Interviewer: The target is a DUF4352 domain-containing protein from Actinomycetota: MTDAEHRRDGDRGKATLRETRDRGRMVRRRNVAAVAMLASLAACVSTKANQPPSSPSIPTTTVSMGQRVETTAGNIVVVYSLLPSVGKAPGANMVLVAADIQACAGAHPTTVTGVQRTLFVVETPDDHAWPSVAAVKKPELKPALFAKPKQCERGWVTFSIPQAQKPAYVVLNSSALVKWKIP

The starting minibinder is: MERDELSRALGEIAAEAARAFEARRGRAYPPPSFLVKVGDDLFAVTVDRERGRISVSVSHDRKPSRRIRRLARAVLRVAKRLIRRALRRLR

Predicted starting complex, target first:
Amino acid sequence: MTDAEHRRDGDRGKATLRETRDRGRMVRRRNVAAVAMLASLAACVSTKANQPPSSPSIPTTTVSMGQRVETTAGNIVVVYSLLPSVGKAPGANMVLVAADIQACAGAHPTTVTGVQRTLFVVETPDDHAWPSVAAVKKPELKPALFAKPKQCERGWVTFSIPQAQKPAYVVLNSSALVKWKIP
Amino acid sequence: MERDELSRALGEIAAEAARAFEARRGRAYPPPSFLVKVGDDLFAVTVDRERGRISVSVSHDRKPSRRIRRLARAVLRVAKRLIRRALRRLR
């Protein structure tokens, strides 16, 4: 478990460096020169320097299990429950959990109104989100795009999470986040 | 159905995918996936923030045929173009 969170070596460096280079070397400029704001920003450095405000943040809605949420993609989604331990996952110290999920088309479905398991993740208390994996509990949530209002799909979505972690939320991870709190 | 249907379907999600990617920049959250239908086949498009790549997978529970793999490559090619264009507009 190591590379994932520590090194920031190539990972963060890659994304950050790429953005810097993509911005046309604005940065090298940092030296930017140092830019204009160096002296005065030294005074501001006591804050999170160079971090943009969190605006816009990812729109997030948090609800309880069983509550229905209408999404911007035109779905009405509900997570009814999560079963802890529905099988053994590959990898040391991992366990499979499964969520009972229903998605239906709302009143005005578009060409992107639909569902599949990869839209969902499970968030653990350490703020790590774990992707769905191939289903082991039937019936599984089948992928679908909804052409008409009230079309629905319901089924289990399976996730692999560390055995030592207690799942905190089932999350619909799209342009906005919808989180169902696991009691 | 090929290029025109594909461009229309992916055009409808390109701006949404670009916005979702930009909103997650600098955060430790997995990249979102977006669905697109091409003919009778359902595909998922994902923008991989850490590597700057766009990936496409087939959203079927069956193994992809040669035709499906060819469609997936076409989806990937068009998605790269349209989403990268949308990302440039946000900057």

Designer: Every structure and outcome here is a computed prediction, untested by experiment.

Interviewer: The first round puts methionine in place of the binder's Ile13 and arginine in place of Ala28. What do the originals touch?

Designer: Ile13, in the first helix, rests on target Val112, while Ala28, in a loop, grazes target Asp127. The pair is expected to enhance affinity and becomes the parent, the design we build on. Met13 only brushes Val112, and Arg28 lies near target Asp126 and Asp127. Charge attraction may help, though no salt bridge appears.

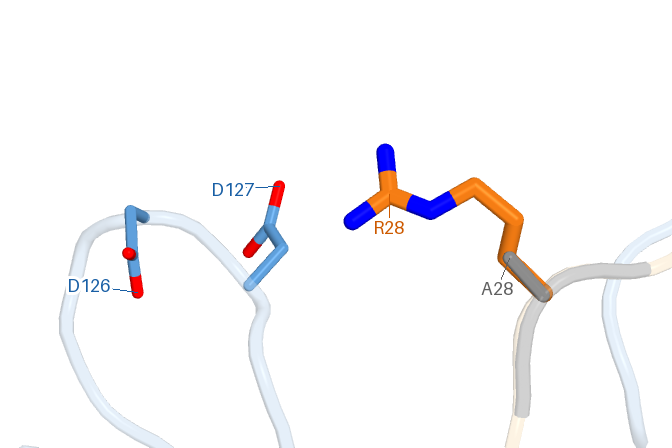
Arginine in place of Ala28 near Asp126 and Asp127, with old side chains gray, new ones orange and target residues blue. Dashes in these pictures mark polar contacts in a single prediction; some don't hold up in repeat predictions, and the text doesn't count them.

Interviewer: What about tyrosine in place of Pro30, lysine in place of Pro32 and lysine in place of Arg69?

Designer: Pro30 sits against target Val121 and Ala129, its backbone hydrogen-bonding to Asn173. Pro32 meets target Asn173 and Ser174, and Arg69 skims Leu17. Predicted affinity falls sharply, and the complex has no reliable arrangement. Replacing both prolines may disrupt a closely fitted stretch, but no substitution can be singled out.

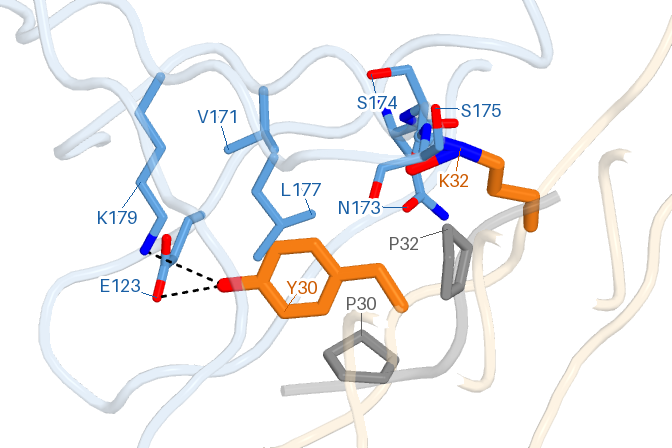
Tyrosine in place of Pro30 and lysine in place of Pro32, with target residues including Asn173 and Ser174.

Interviewer: And serine in place of Ala44, with tryptophan in place of Asp48?

Designer: Both lie in the binder's second strand. Ala44 grazes target Gln116 and Thr118, and Asp48 has no lasting contact. This comes out ahead in the prediction and is the new parent. Ser44 hydrogen-bonds to Gln116, which alanine's methyl cannot do. That is a plausible reason, though Trp48, without a steady partner, could also contribute.

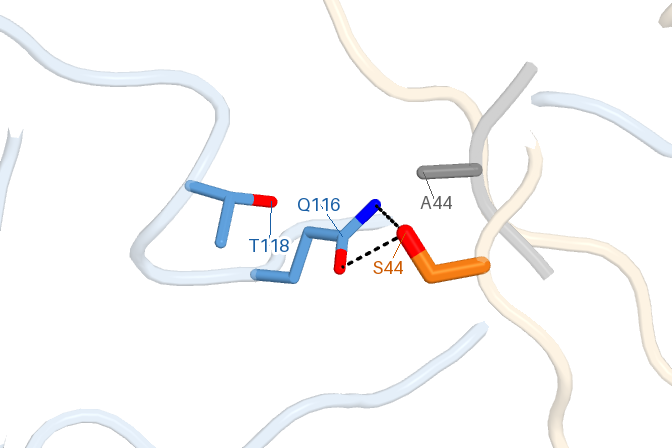
Serine in place of Ala44, beside target Gln116 and Thr118.

Interviewer: How about arginine in place of Ala23 and glutamine in place of Ala72?

Designer: Ala23, in the first helix, lightly touches target Pro56, Ile58, Pro59 and Ser175. Ala72, in the second, has no regular partner. Predicted affinity is about level, so the parent stays. Arg23 lies against Pro59 and bonds to Ser175's backbone, and Gln72 brushes target Ala15. Binder Arg27 and Tyr29 lose Ile58, perhaps cancelling the gain.

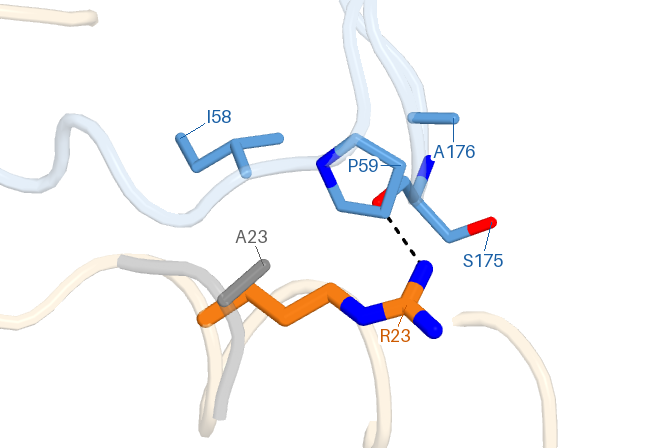
Arginine in place of Ala23, near target Ile58, Pro59 and Ser175.

Interviewer: What happens with glutamine in place of Glu16 and valine in place of Leu42?

Designer: Glu16 hydrogen-bonds to target Ser174 and Ser175, while the loop residue Leu42 covers target Pro143 and Leu145. The variant is expected to be a much weaker binder. Gln16 loses those bonds and Val42 keeps only Leu145. A carboxylate probably suits the serine hydroxyls better, and valine may be too short.

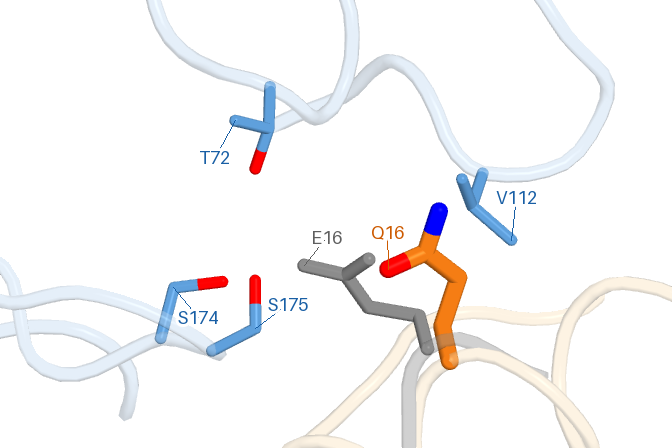
Glutamine in place of Glu16, near target Ser174 and Ser175.

Interviewer: Suppose arginine in place of Ala23 comes with leucine in place of Arg27?

Designer: Ala23 skims the target around Ile58, and Arg27, in the following loop, leans on that isoleucine. Together they are expected to reduce affinity. Both new residues contact Ile58, but binder Tyr29 loses it and its packing on target Glu123. They may be crowding the tyrosine out.

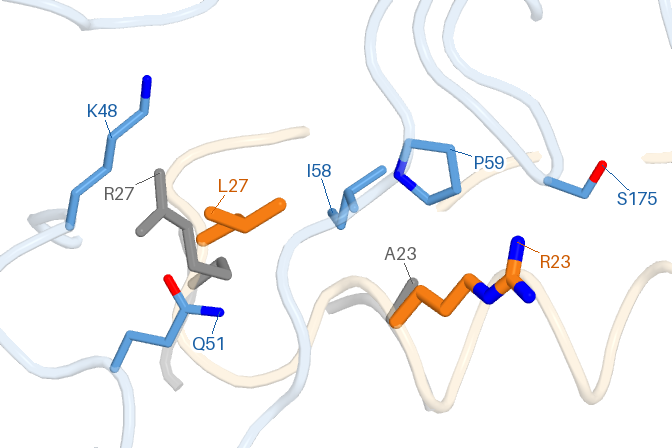
Leucine in place of Arg27 and arginine in place of Ala23, near target Ile58 and Pro59.

Interviewer: Now glutamate in place of Arg19, leucine in place of Phe21 and arginine in place of Ala23?

Designer: Along the first helix, Arg19 and Ala23 graze target Ser175, and Phe21 has no steady contact. The trio comes out behind in the prediction. Arg23 reaches target Pro59 and Ser175's backbone, the other two find no partner, and binder Pro32 slips off target Asn173. The cause is unclear.

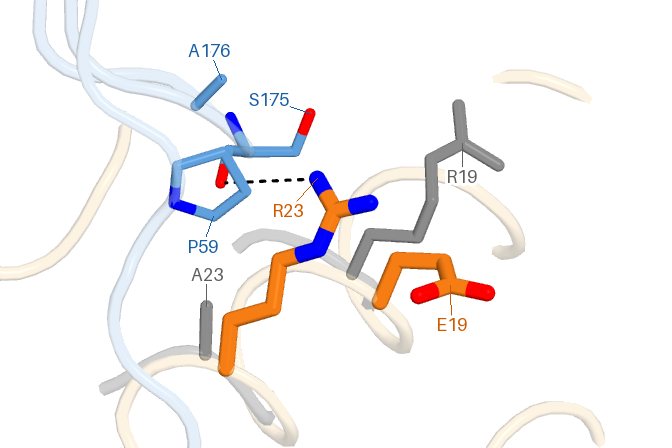
Arginine in place of Ala23 and glutamate in place of Arg19, near target Pro59 and Ser175.

Interviewer: What of leucine in place of Arg27 alongside leucine in place of Pro32?

Designer: Arg27 rests on target Ile58, and Pro32, in the first strand, on target Asn173 and Ser174. Predicted affinity rises, making this the parent. The leucines keep those partners, and new hydrogen bonds join binder Pro31's backbone to Asn173 and binder Ser33 to target Thr118's backbone. Leucine suits nonpolar Ile58, and removing a proline may let the strand settle closer.

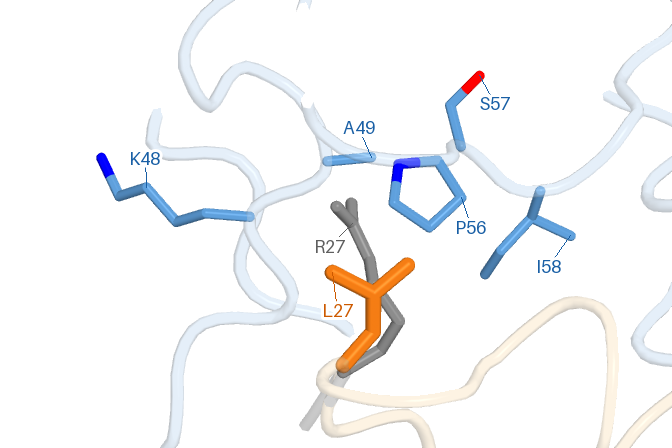
Leucine in place of Arg27, with target residues including Pro56, Ser57 and Ile58.

Interviewer: How does glutamate in place of Arg19 fare with glutamine in place of Ala72?

Designer: Neither original holds a steady contact in this parent. Predicted affinity drops steeply. The replacements find no partners either, while binder Glu16 loses packing on target Ser175 and binder Tyr29 on target Val121. The contacts don't explain so large a change.

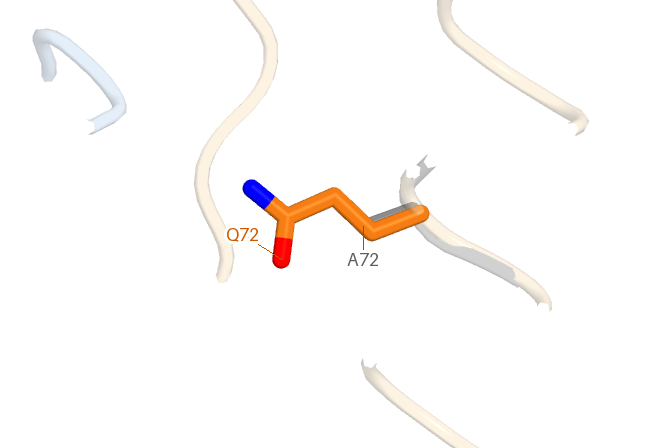
Glutamine in place of Ala72, with no target residue near enough to draw.

Interviewer: And glutamate in place of Arg19 with glycine in place of Ala20?

Designer: Arg19 is unengaged, and Ala20 sits against target Ser175. Expected affinity hardly moves, and the parent is retained. Both new residues just brush Ser175, while binder Arg24 gains a bond to its backbone, possibly offsetting the lost methyl.

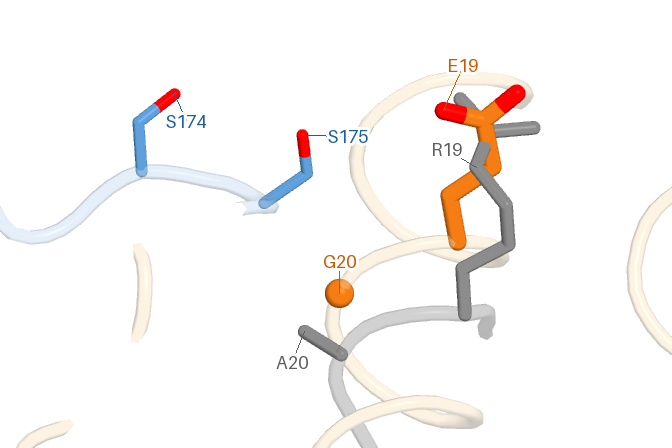
Glycine in place of Ala20 and glutamate in place of Arg19, near target Ser174 and Ser175.

Interviewer: What about tyrosine in place of Glu12 and leucine in place of Pro31?

Designer: Glu12, in the first helix, hydrogen-bonds to target Thr111, and Pro31's backbone to target Asn173. This lands far behind in the prediction. The binder docks differently, with Leu31 keeping the backbone bond and Tyr12 unpaired. Losing either the carboxylate or proline's stiffness could be responsible.

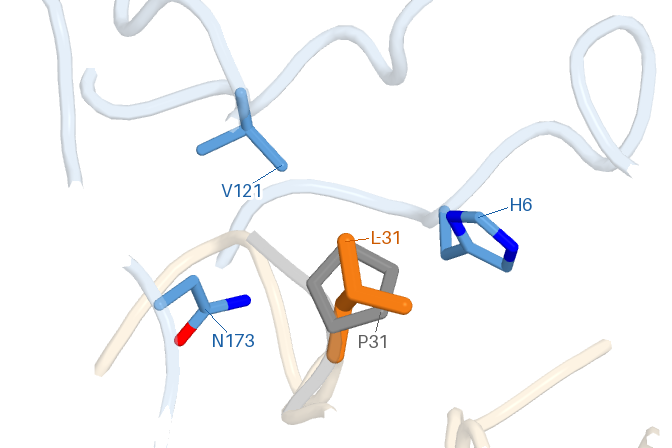
Leucine in place of Pro31, with target His6, Val121 and Asn173.

Interviewer: Then glutamine in place of Glu16 and glutamate in place of Pro30?

Designer: Glu16 bonds to target Ser175's side chain and backbone, and Pro30 contacts target Val121, Ala129 and Asn173. The pair is expected to reduce affinity greatly. Neither replacement holds a contact, and binder Ser33 and Phe34 lose their bonds to target Thr118 and Gln116. A charge probably fits poorly against valine and alanine, though Gln16 may share the blame.

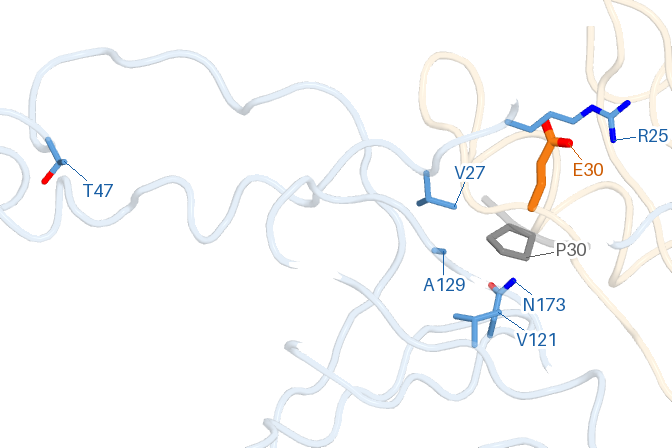
Glutamate in place of Pro30, with target residues including Val121, Ala129 and Asn173.

Interviewer: What comes of alanine in place of Ser59 and asparagine in place of Arg66?

Designer: Ser59, in the third strand, grazes target Thr16, and Arg66, in the second helix, has no stable partner. Predicted affinity is essentially unchanged, so neither is kept. Ala59 skims target Ala15 and Asn66 stays free, suggesting little depends on these side chains here.

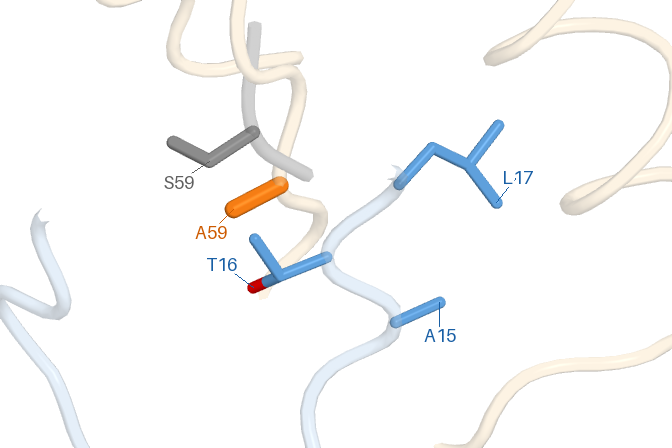
Alanine in place of Ser59, beside target Ala15, Thr16 and Leu17.

Interviewer: And tyrosine in place of Leu32, plus arginine in place of Lys37?

Designer: Leu32 lies against target Asn173 and Ser174, while Lys37, in a loop, brushes target Leu145. A far weaker binder is predicted. Arg37 behaves much like the lysine, but Tyr32 keeps only Ser174, and binder Pro31 loses its bond to Asn173. The ring may be too bulky.

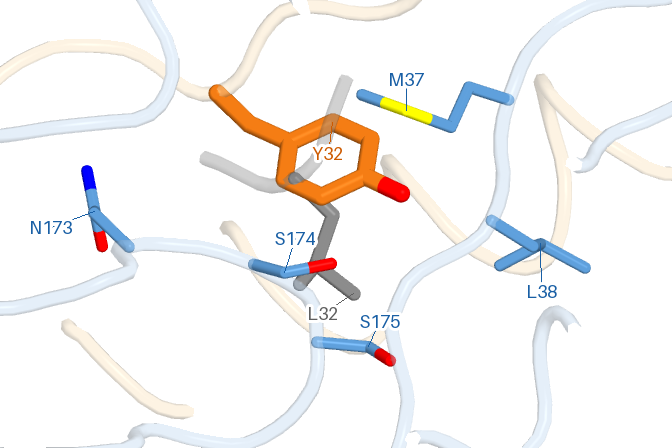
Tyrosine in place of Leu32, with target residues including Asn173 and Ser174.

Interviewer: How about valine in place of Phe34 and alanine in place of Val58?

Designer: Phe34's backbone bonds to target Gln116, and Val58, in the third strand, grazes target Leu17. Predicted affinity falls a long way. The Gln116 bond goes, both replacements make only glancing contact, and binder Leu27 and Tyr29 leave target Ile58. Shrinking two hydrophobic strand residues may undermine the binder's own packing.

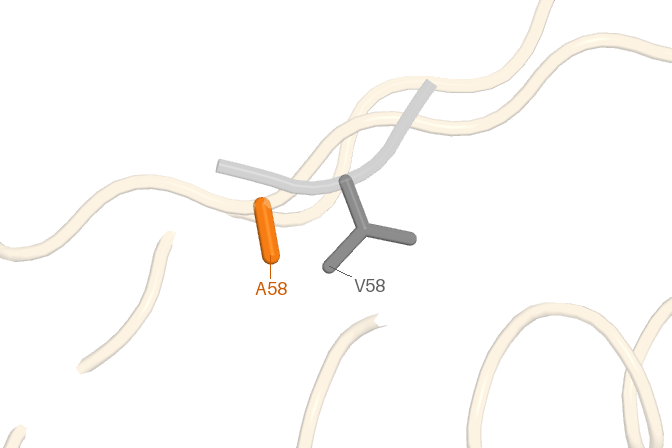
Alanine in place of Val58, with no target residue within drawing range.

Interviewer: What about glycine in place of Ala20, proline in place of Val38 and glutamine in place of Ala72?

Designer: Ala20 touches target Ser175, while Val38, in a loop, and Ala72 lack steady contacts. This is expected to be a stronger binder and becomes the parent. Gly20 skims Ser175 and Pro38 stays free. Gln72 bonds to target Ala15's backbone and rests on Leu17, binder Val58 pairs backbones with Leu17, and binder Trp48 meets target Arg18. Engaging that strand probably helps, but Gln72 brought no predicted gain in earlier combinations, so context seems to matter.

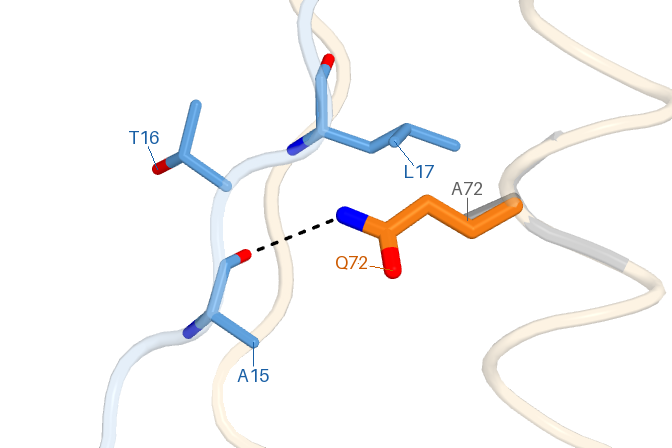
Glutamine in place of Ala72, beside target Ala15, Thr16 and Leu17.

Interviewer: And glutamate in place of Arg19, arginine in place of Ala23 and arginine in place of Ser55?

Designer: Arg19 brushes target Ser175, Ala23 now sits on target Ile58, and Ser55, in the third strand, is unengaged. Predicted affinity falls. Glu19 meets Ser175, Arg23 spans target Ser57 to Pro59, and Arg55 finds nothing. The binder shifts, and Trp48, Val58 and Gln72 lose contacts with target Leu17 and Arg18, which may outweigh the additions.

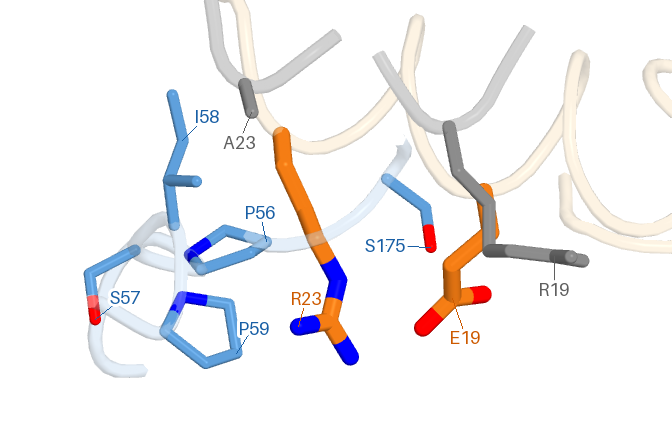
Arginine in place of Ala23 and glutamate in place of Arg19, near target Ile58, Pro59 and Ser175.

Interviewer: What about arginine in place of Ala23 with isoleucine in place of Ala74?

Designer: Ala23 contacts target Ile58, and Ala74, in the second helix, has no lasting partner. The prediction is roughly a tie, so the parent stands. Arg23 reaches target Pro59 and Ser175, and Ile74 stays unengaged. Binder Arg84 loses its salt bridge to target Asp22, so gains and losses may balance.

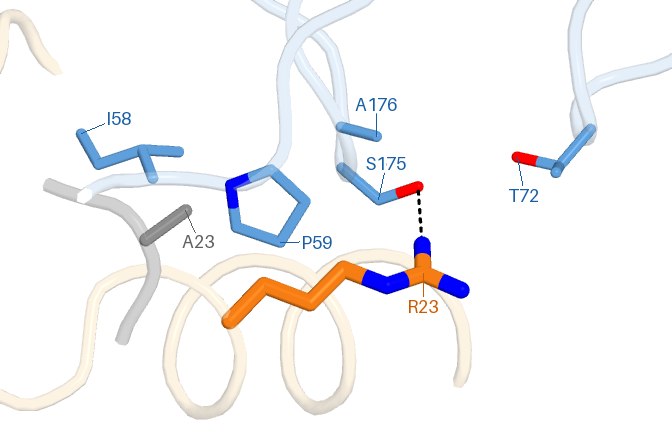
Arginine in place of Ala23, with target residues including Ile58, Pro59 and Ser175.

Interviewer: Which design is best overall?

Designer: The parent carrying Met13, Gly20, Leu27, Arg28, Leu32, Pro38, Ser44, Trp48 and Gln72. It comes out far ahead of the start in the prediction, with a confidently modelled interface.

Its sequence is: MERDELSRALGEMAAEAARGFEARRGLRYPPLSFLVKPGDDLFSVTVWRERGRISVSVSHDRKPSRRIRRLQRAVLRVAKRLIRRALRRLR

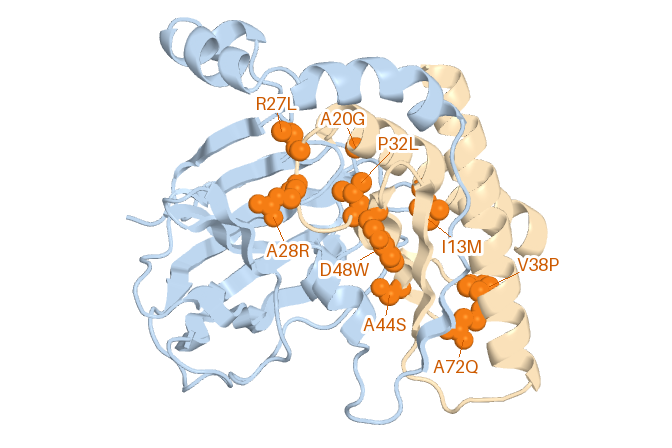
The whole final complex, with the target pale blue, the binder pale orange and side chains that differ from the start as orange spheres.

Interviewer: So what does this target want from a binder?

Designer: The predictions favor a closely fitted loop and strand: binder Leu27 and Tyr29 on target Ile58, Pro30 on Val121 and Ala129, and the backbones of Pro30 and Pro31 bonded to Asn173, with a medium-sized Leu32 alongside. They favor hydrogen-bonding side chains elsewhere, with binder Glu12 at target Thr111, Glu16 at Ser175, Arg24 at Asn173 and Ser44 at Gln116. Binder Leu35 and Leu42 supply nonpolar cover for target Pro143 and Leu145. The target's strand around Leu17 takes backbone pairing from binder Val58 and His60, supported by Gln72 and Leu76.

Since substitutions always came in groups, the cautions are tentative. The predictions disfavor replacing the binder's Glu12, Glu16, Pro30 or Pro31, putting a bulky ring or a charge at 32, and shrinking Phe34, Leu42 or Val58. Arginine at 23 repeatedly adds contacts without raising predicted affinity, so judge a new contact by what the rest of the interface gives up.